# Fitting a minibinder to peptidyl-tRNA hydrolase

A methionine, flexible and oily, projects from a helix of the target, peptidyl-tRNA hydrolase from stingless bees (Meliponini). Around it lie aromatic and aliphatic side chains, with a strand running nearby. The design placed against this site is a 71-residue minibinder with three helices.

Target sequence: MKYRNKNQCGERKSNKSINPLINRRQPDPLQYVFYAILNTDLQMNQGIAAANIAIALMFLYNKLETNNVKCQYIDCWKRNGQRIIILKGYDHKHLKYLQEEVKFLALGTYVVRNKWNRNGTIKVLAVFGQKEYLQEVFEGLSYLR

Starting binder sequence: MKEKLILTKEEKELLKKGLNNKNPILILALGYAIENGDLAEISFSPEELEDIYEKEKDAMEAFIDDAIIVD

In silico complex, binder last:
Amino acid sequence: MKYRNKNQCGERKSNKSINPLINRRQPDPLQYVFYAILNTDLQMNQGIAAANIAIALMFLYNKLETNNVKCQYIDCWKRNGQRIIILKGYDHKHLKYLQEEVKFLALGTYVVRNKWNRNGTIKVLAVFGQKEYLQEVFEGLSYLR
Amino acid sequence: MKEKLILTKEEKELLKKGLNNKNPILILALGYAIENGDLAEISFSPEELEDIYEKEKDAMEAFIDDAIIVD
Repeated sequence: MKYRNKNQCGERKSNKSINPLINRRQPDPLQYVFYAILNTDLQMNQGIAAANIAIALMFLYNKLETNNVKCQYIDCWKRNGQRIIILKGYDHKHLKYLQEEVKFLALGTYVVRNKWNRNGTIKVLAVFGQKEYLQEVFEGLSYLR
Repeated sequence: MKEKLILTKEEKELLKKGLNNKNPILILALGYAIENGDLAEISFSPEELEDIYEKEKDAMEAFIDDAIIVD
């Protein structure tokens, strides 16, 4: 019963800021988030999908945590509720498209691919970064559920 | 007849290390899948993570250990 704090580092919607120049306060502390986008065309069962999601996110986490600059964003993510958002992607091409769309917005990405061919189909795309920048890329995707 | 994970050695070690260290990402992904819950947009409190870990750690470990390993 105690839930409390997922606190609001940012209400992220566009509240009614009428003039952006007048809104000089920095936003509340940025919400960093992991996204995992699952390739539903592969029709993985739930346990297999979950494990591949975990692999993708954990490799990405380790890559960022050991980076001398980016580890500070992981520390912030840990303090701000450890948000993870899992979404459905349509197929390999869609995940490739999303990977390109976040290429310069994300703090890091990682993909888990099928292992039995040389150009393996992407099973999961993991992305870490500021939610307010990333959410527009993923806005049209359904949650995994 | 249940499908098995197909992992590289590195991936298996990553998952096993995460399980041993109570990694929140692993607990959320695998523990949630074992319970058949909804994993949409959520964040768990430390107490919730510990509860999932305690309930599901043996099942998570068995699932990882039963994986088929490839290069």

All structures and binding effects here are computed predictions, not laboratory measurements. Each round makes one or more substitutions in the incumbent, the best binder so far, and compares the variant with it.

## The charged contacts

Does asparagine in place of Glu41 outperform the starting design? No, they are predicted to bind alike. In a binder loop, the glutamate forms a salt bridge with target Arg83 and rests against Ile85, whereas asparagine only grazes them. That bridge seems dispensable, but the incumbent stays.

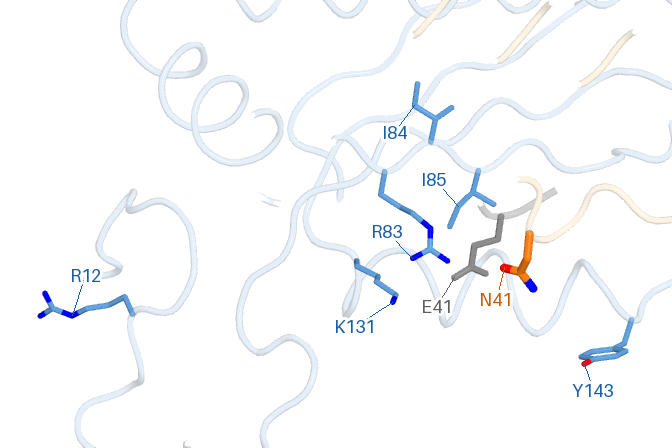
Asparagine (orange) in place of Glu41 (gray), with target residues including Arg83 and Ile85 in blue. These views use one predicted model apiece and draw its polar contacts as dashes; a bond that most other predictions lack is treated as absent in the text.

Would ordering leucine in place of Glu11 give you a better binder? No, a far worse one is predicted. From the binder's first helix, glutamate lies against target Ile55 and Phe59 and pairs with Lys115. Leucine cannot supply that charge, a plausible cause, although the variant cannot be placed reliably on the target.

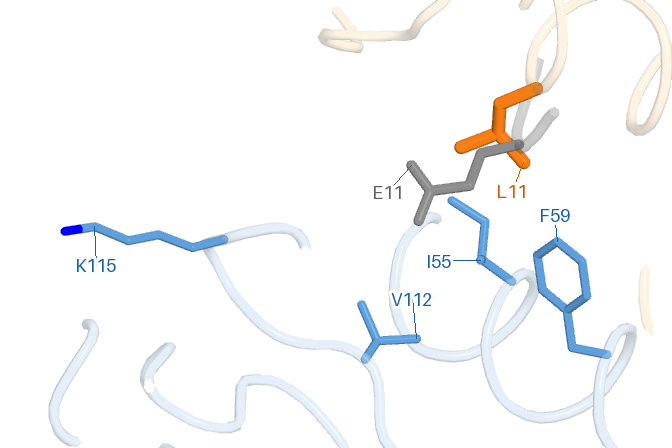
Leucine in place of Glu11, near target Ile55, Phe59 and Lys115.

Would you expect alanine in place of Glu11 to destabilise the complex? Yes, the prediction is a less stable complex, again with an uncertain binding arrangement. Since both small and large nonpolar replacements do worse, the salt bridge to target Lys115 probably matters.

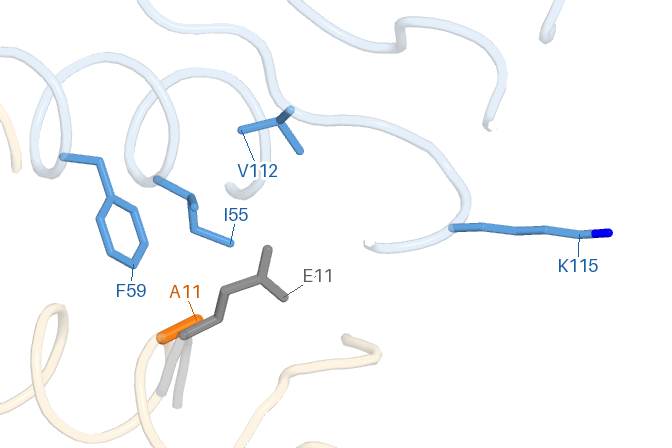
Alanine in place of Glu11, near target Ile55, Phe59 and Lys115.

## Around the methionine

How does isoleucine in place of Leu26 look for binding? Unremarkable, with predicted binding about the same. Either isomer reaches target Met58 from the binder's second helix, and new contacts elsewhere with target Ala50 and Ala54 bring no evident benefit.

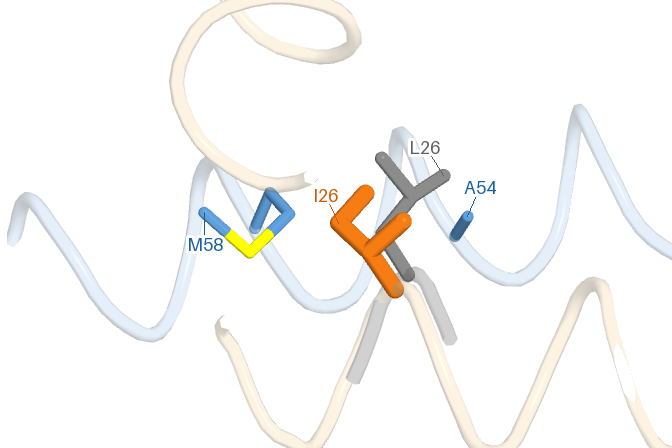
Isoleucine in place of Leu26, beside target Ala54 and Met58.

Does histidine in place of Asn23 outperform the incumbent? Yes, by a large predicted margin. The loop asparagine meets target Met58, while histidine also reaches Tyr61. Its flat aromatic ring plausibly suits the methionine and tyrosine better than a small amide does. His23 is carried forward.

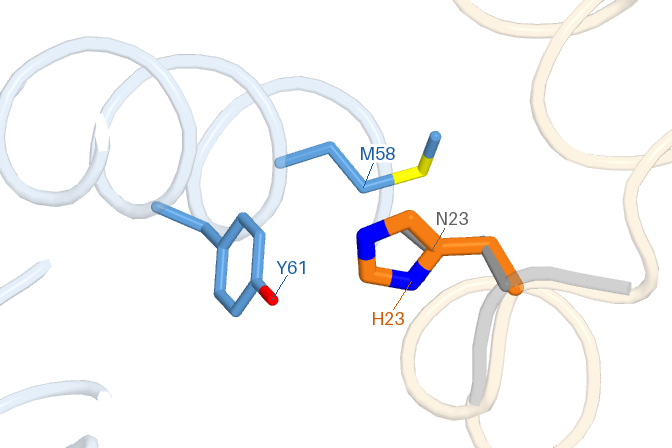
Histidine in place of Asn23, beside target Met58 and Tyr61.

Would valine in place of Leu14 give you a better binder? No, the expectation is a worse one. This first-helix leucine spans target Ile55, Met58 and Phe59. The shorter valine loses Ile55, and among other shifts, binder Leu26 leaves target Met58. Looser hydrophobic packing may be responsible.

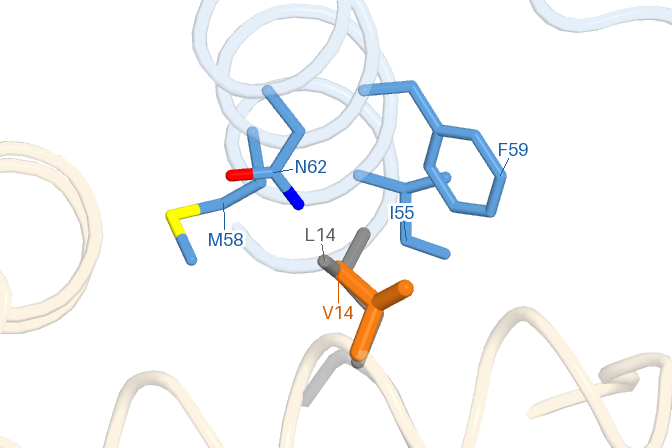
Valine in place of Leu14, facing target Ile55, Met58 and Phe59.

Should asparagine in place of His23, with lysine in place of Ala29, destabilise the complex? Yes, severely, according to the prediction. Asparagine gives up target Tyr61. Lysine, on the second helix, keeps target Ala54 and extends to Ile53, Ile84 and Ile86, oily surroundings for a charge. Undoing the histidine could explain the loss alone, so lysine's share is unknown.

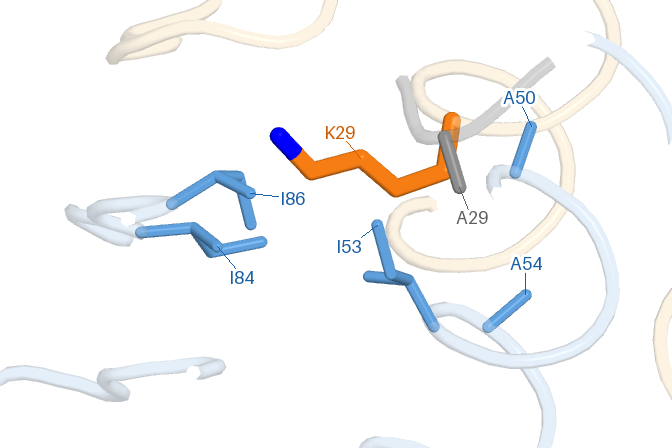
Lysine in place of Ala29, among target Ile53, Ala54, Ile84 and Ile86.

## The strand and the neighbouring helix face

How does serine in place of Leu28 look? Promising: predicted binding improves, and Ser28 joins the incumbent. Leucine on the second helix leans on target Ile84, which serine scarcely reaches, while binder Pro24 gains contact with target Gln82. A smaller residue may let the helix settle, though the contacts do not clearly explain the gain.

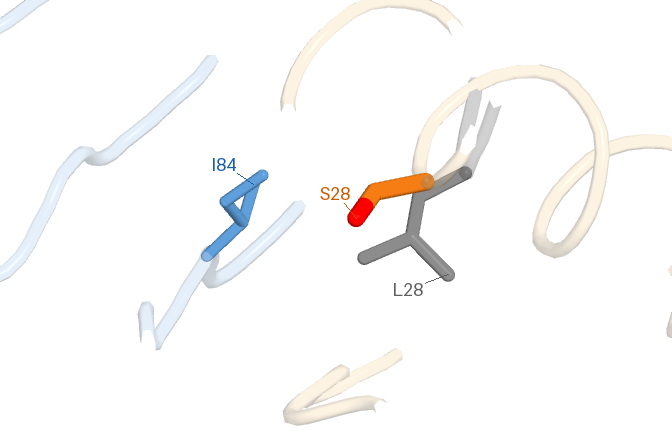
Serine in place of Leu28, near target Ile84.

Does glycine in place of Ala40 beat the incumbent? No, their modelled binding is alike. Either loop residue makes a backbone-to-backbone hydrogen bond with target Ile86, an interaction that needs no side chain. Alanine stays.

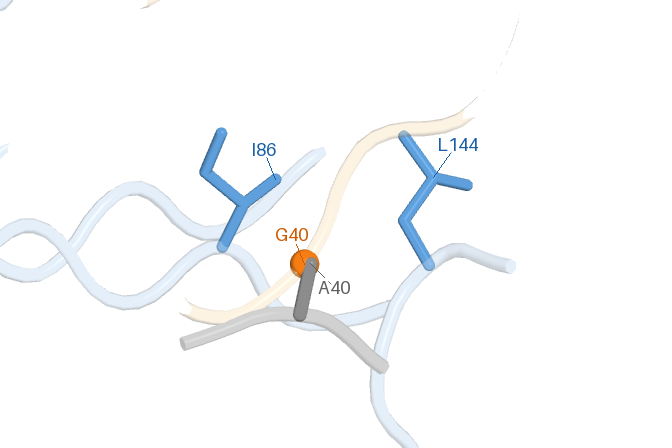
Glycine in place of Ala40, beside target Ile86 and Leu144.

Would ordering phenylalanine in place of both Leu14 and Tyr32 get you a better binder? No, it is predicted to be far worse. Phe14 keeps target Met58 and Phe59 but loses Ile55, and binder Glu10 and Glu11 slip off target Phe59. On the second helix, Phe32 lacks tyrosine's steady contact with target Ile53 and Ile86. Added bulk at 14, the missing hydroxyl at 32, or both could be responsible.

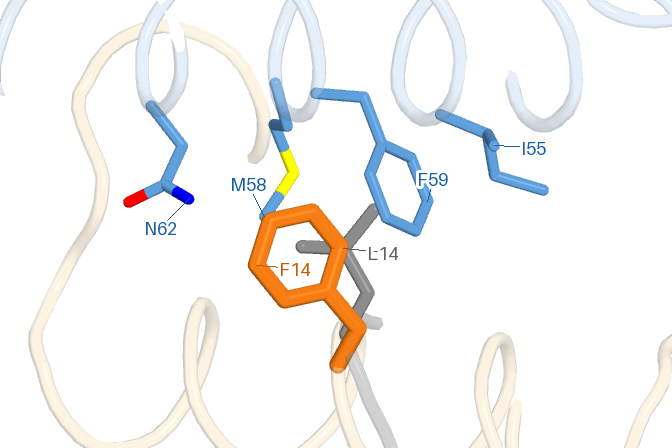
Phenylalanine in place of Leu14, facing target Ile55, Met58 and Phe59.

Would you expect valine in place of Ala40 to destabilise the complex? Yes, the computed loss is large. Alanine's backbone bonds to target Ile86, whereas the variant has no dependable placement. A branched side chain may crowd this close approach to the strand.

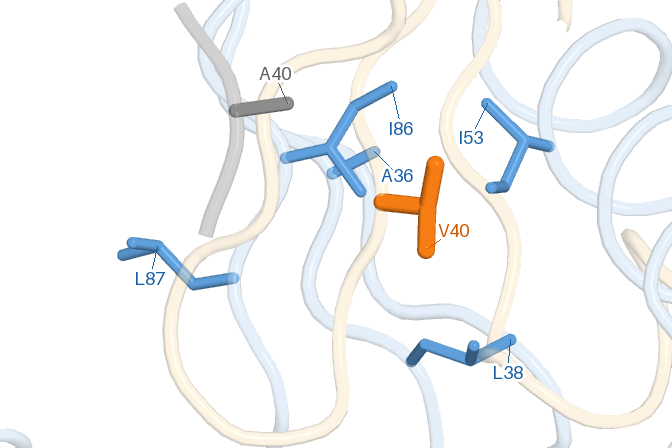
Valine in place of Ala40, overlaid on the earlier design's pose, near target Leu38, Ile53 and Ile86.

How does valine in place of both Leu14 and Leu26 look? Unremarkable, with little predicted change. Val14 again loses target Ile55, but Val26 sits against Met58, which Leu26 only brushes in this incumbent. That may offset the cost of Val14 seen earlier, although Ser28 is now present too.

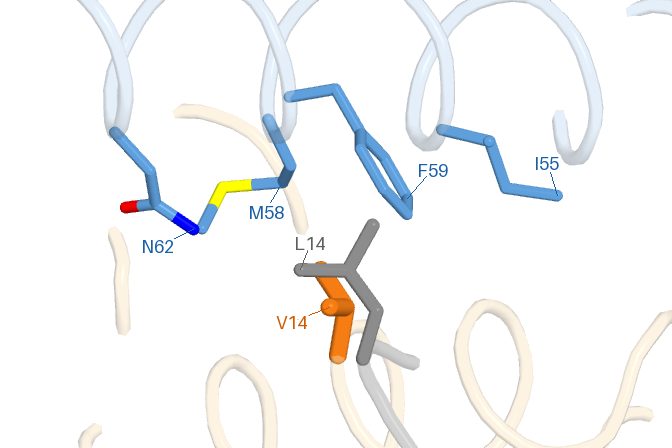
Valine in place of Leu14, near target Ile55, Met58 and Phe59.

Does arginine in place of Leu5, with leucine in place of Ile42, outperform the incumbent? No, it is predicted to underperform. Both positions lie in loops. Leu5 covers target Ile48 and Ala51, while arginine only skims Ile48. Leu42 retains the backbone bond to target Ile84 and adds contact with Ile86. A charge beside a nonpolar patch is suspect, but neither substitution is tested alone.

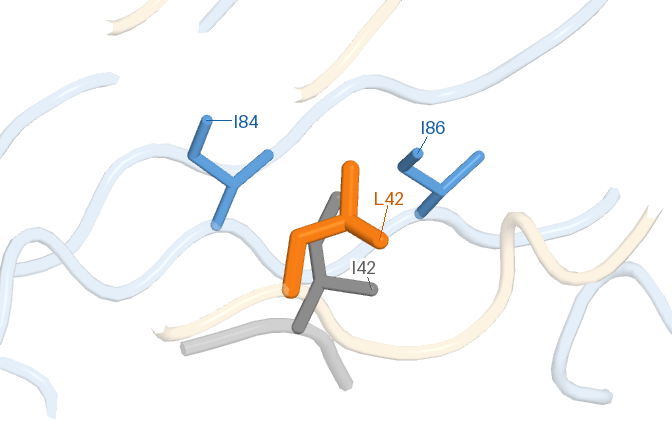
Leucine in place of Ile42, beside target Ile84 and Ile86.

Would leucine in place of Ala29, with glycine in place of Ala40, give you a better binder? Yes, a better one is predicted, and both are kept. Where Ala29 meets only target Ala54, leucine also reaches Ile53 and Ile84. Gly40 keeps its backbone bond to target Ile86 and also bonds to Leu144. Since glycine alone changes little, leucine's filling of the hydrophobic space is the likelier cause, though the pair may cooperate.

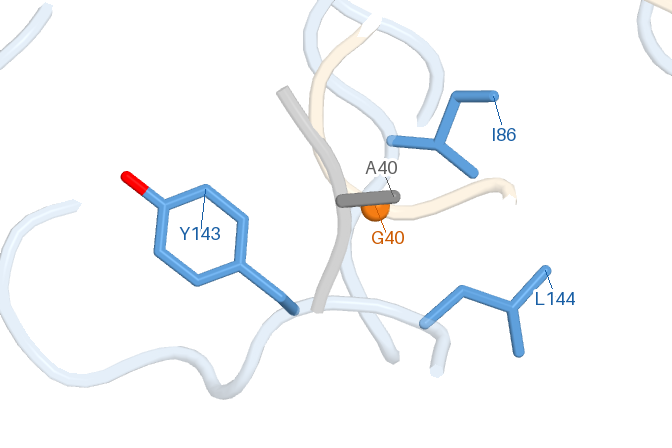
Glycine in place of Ala40, near target Ile86, Tyr143 and Leu144.

## The second helix and surrounding loops

Should alanine in place of both Leu5 and Pro24 destabilise the complex? No, modelled stability stays about the same. Ala5 loses target Ala51 and hardly meets Ile48, while Ala24, opening the second helix, loosens contact with target Gln82. Those contacts may be expendable, or offset by new ones elsewhere with target Ala50, Ile86 and Tyr143.

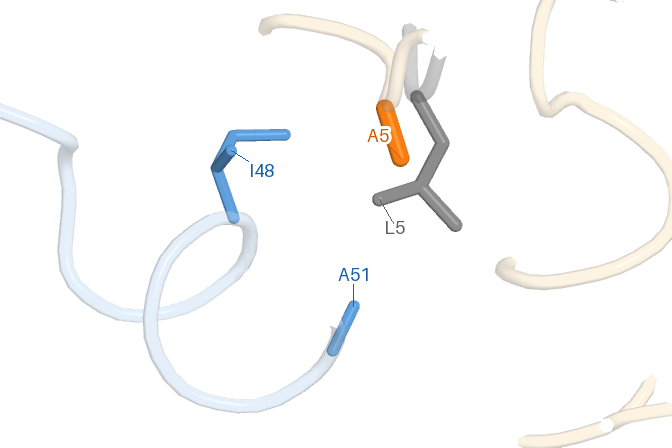
Alanine in place of Leu5, near target Ile48 and Ala51.

How does histidine in place of Ala33 look? Unremarkable, with predicted binding essentially unchanged. The second-helix alanine grazes target Gln46 and Ala50. Histidine settles against these and Gly47, hydrogen bonding to the latter's backbone, and binder His23 gains a bond to target Asn62. The contacts do not explain why nothing improves.

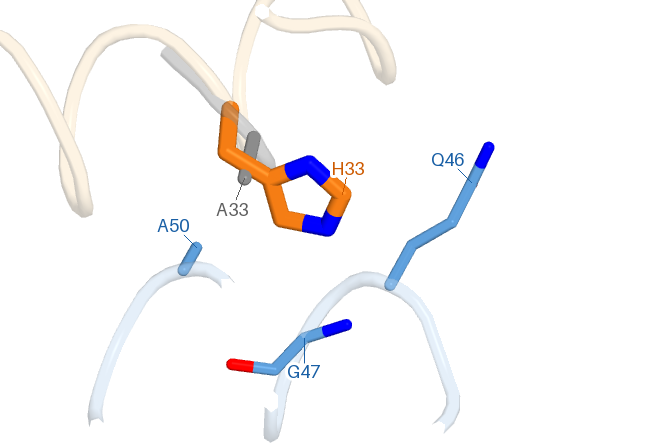
Histidine in place of Ala33, beside target Gln46, Gly47 and Ala50.

Does leucine in place of His23, with threonine in place of Ser28, outperform the incumbent? No, its predicted binding is far weaker. Leu23 keeps target Met58 but loses Tyr61, and Thr28 lacks even serine's faint contact with target Ile84. Binder Ile25 also leaves target Phe34 and Met58. Losing the ring fits the earlier results at 23, but threonine may contribute.

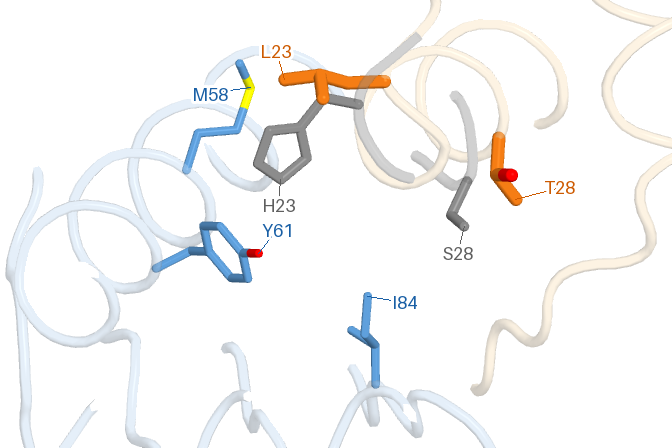
Leucine in place of His23 and threonine in place of Ser28, with target Met58, Tyr61 and Ile84.

Would ordering arginine in place of Ile25 give you a better binder? No, a far worse one is expected. Isoleucine on the second helix nestles among target Phe34, Leu57, Met58, Tyr61 and Trp77. Arginine keeps only Trp77 of these, turning toward target Gln82 and Ile84 and bonding to the backbone of Gly81 and Gln82. Polar bonds apparently cannot repay the vacated hydrophobic pocket.

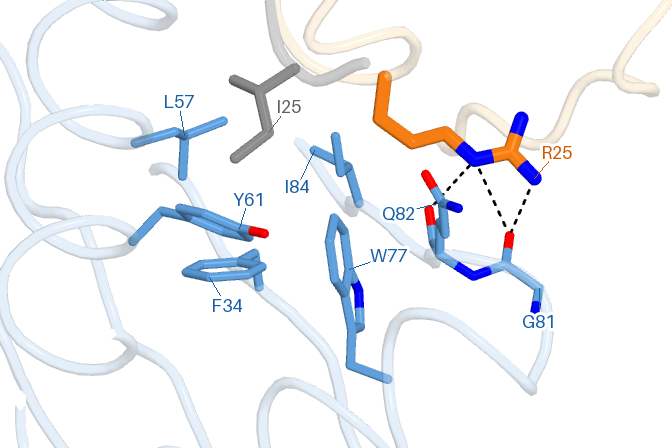
Arginine in place of Ile25, with target Phe34, Leu57, Tyr61, Trp77 and Gln82.

Would you expect proline in place of Ser28, with valine in place of Ile42, to destabilise the complex? Yes, it is predicted to be less stable. Proline loses serine's light touch on target Ile84, while Val42 keeps the backbone bond to that residue and rests against it. Binder Glu41 loses its hydrogen bond to target Tyr143. Proline may distort the second helix, but its effect is not isolated.

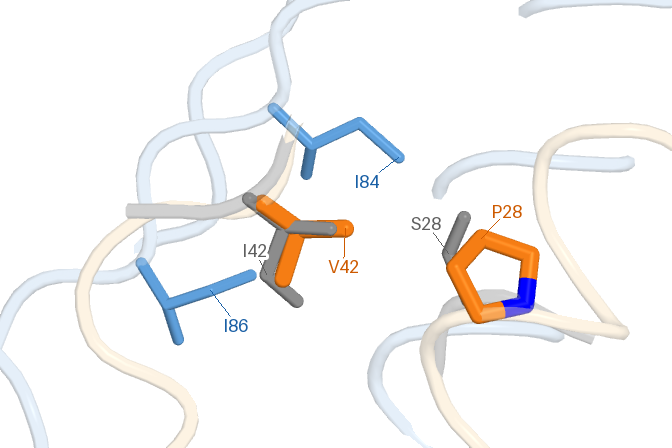
Proline in place of Ser28 and valine in place of Ile42, near target Ile84 and Ile86.

## The whole interface

The best design carries His23, Ser28, Leu29 and Gly40. It is predicted to bind far better than the start, with a confidently modelled interface.

Final binder sequence: MKEKLILTKEEKELLKKGLNNKHPILISLLGYAIENGDLGEISFSPEELEDIYEKEKDAMEAFIDDAIIVD

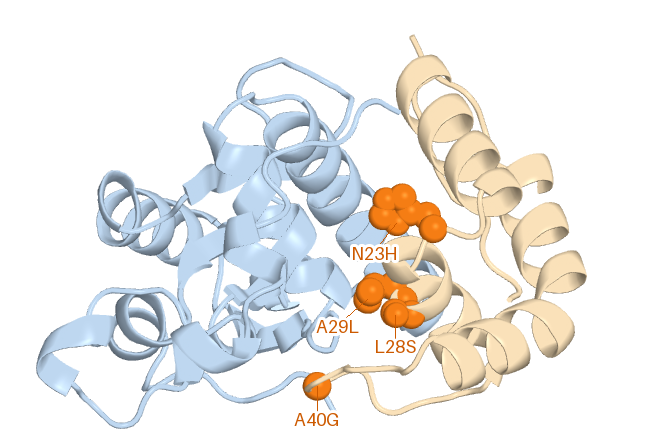
The final complex, with the target pale blue, the binder pale orange and the side chains that differ from the start as orange spheres.

The predictions favour a binder that covers the target's hydrophobic helix face and pairs with the adjacent strand. They favour histidine at 23 against target Met58 and Tyr61, isoleucine at 25 in the aromatic-lined pocket, and probably leucine at 29 between helix and strand. On the binder's first helix, they favour glutamate at 11 for target Lys115 and leucine at 14, with valine tolerated there in one combination. Serine is preferred to leucine at 28. Binder positions 40 and 42 hold the strand through their backbones, with glycine or alanine suiting 40.

Binder positions 26, 33 and 41 tolerate the replacements tried. The predictions argue against a nonpolar residue at 11, arginine at 25 and valine at 40. Less certainly, because they appear only in paired substitutions, arginine at 5, phenylalanine at 14 or 32, leucine at 23 and proline at 28 also look best avoided.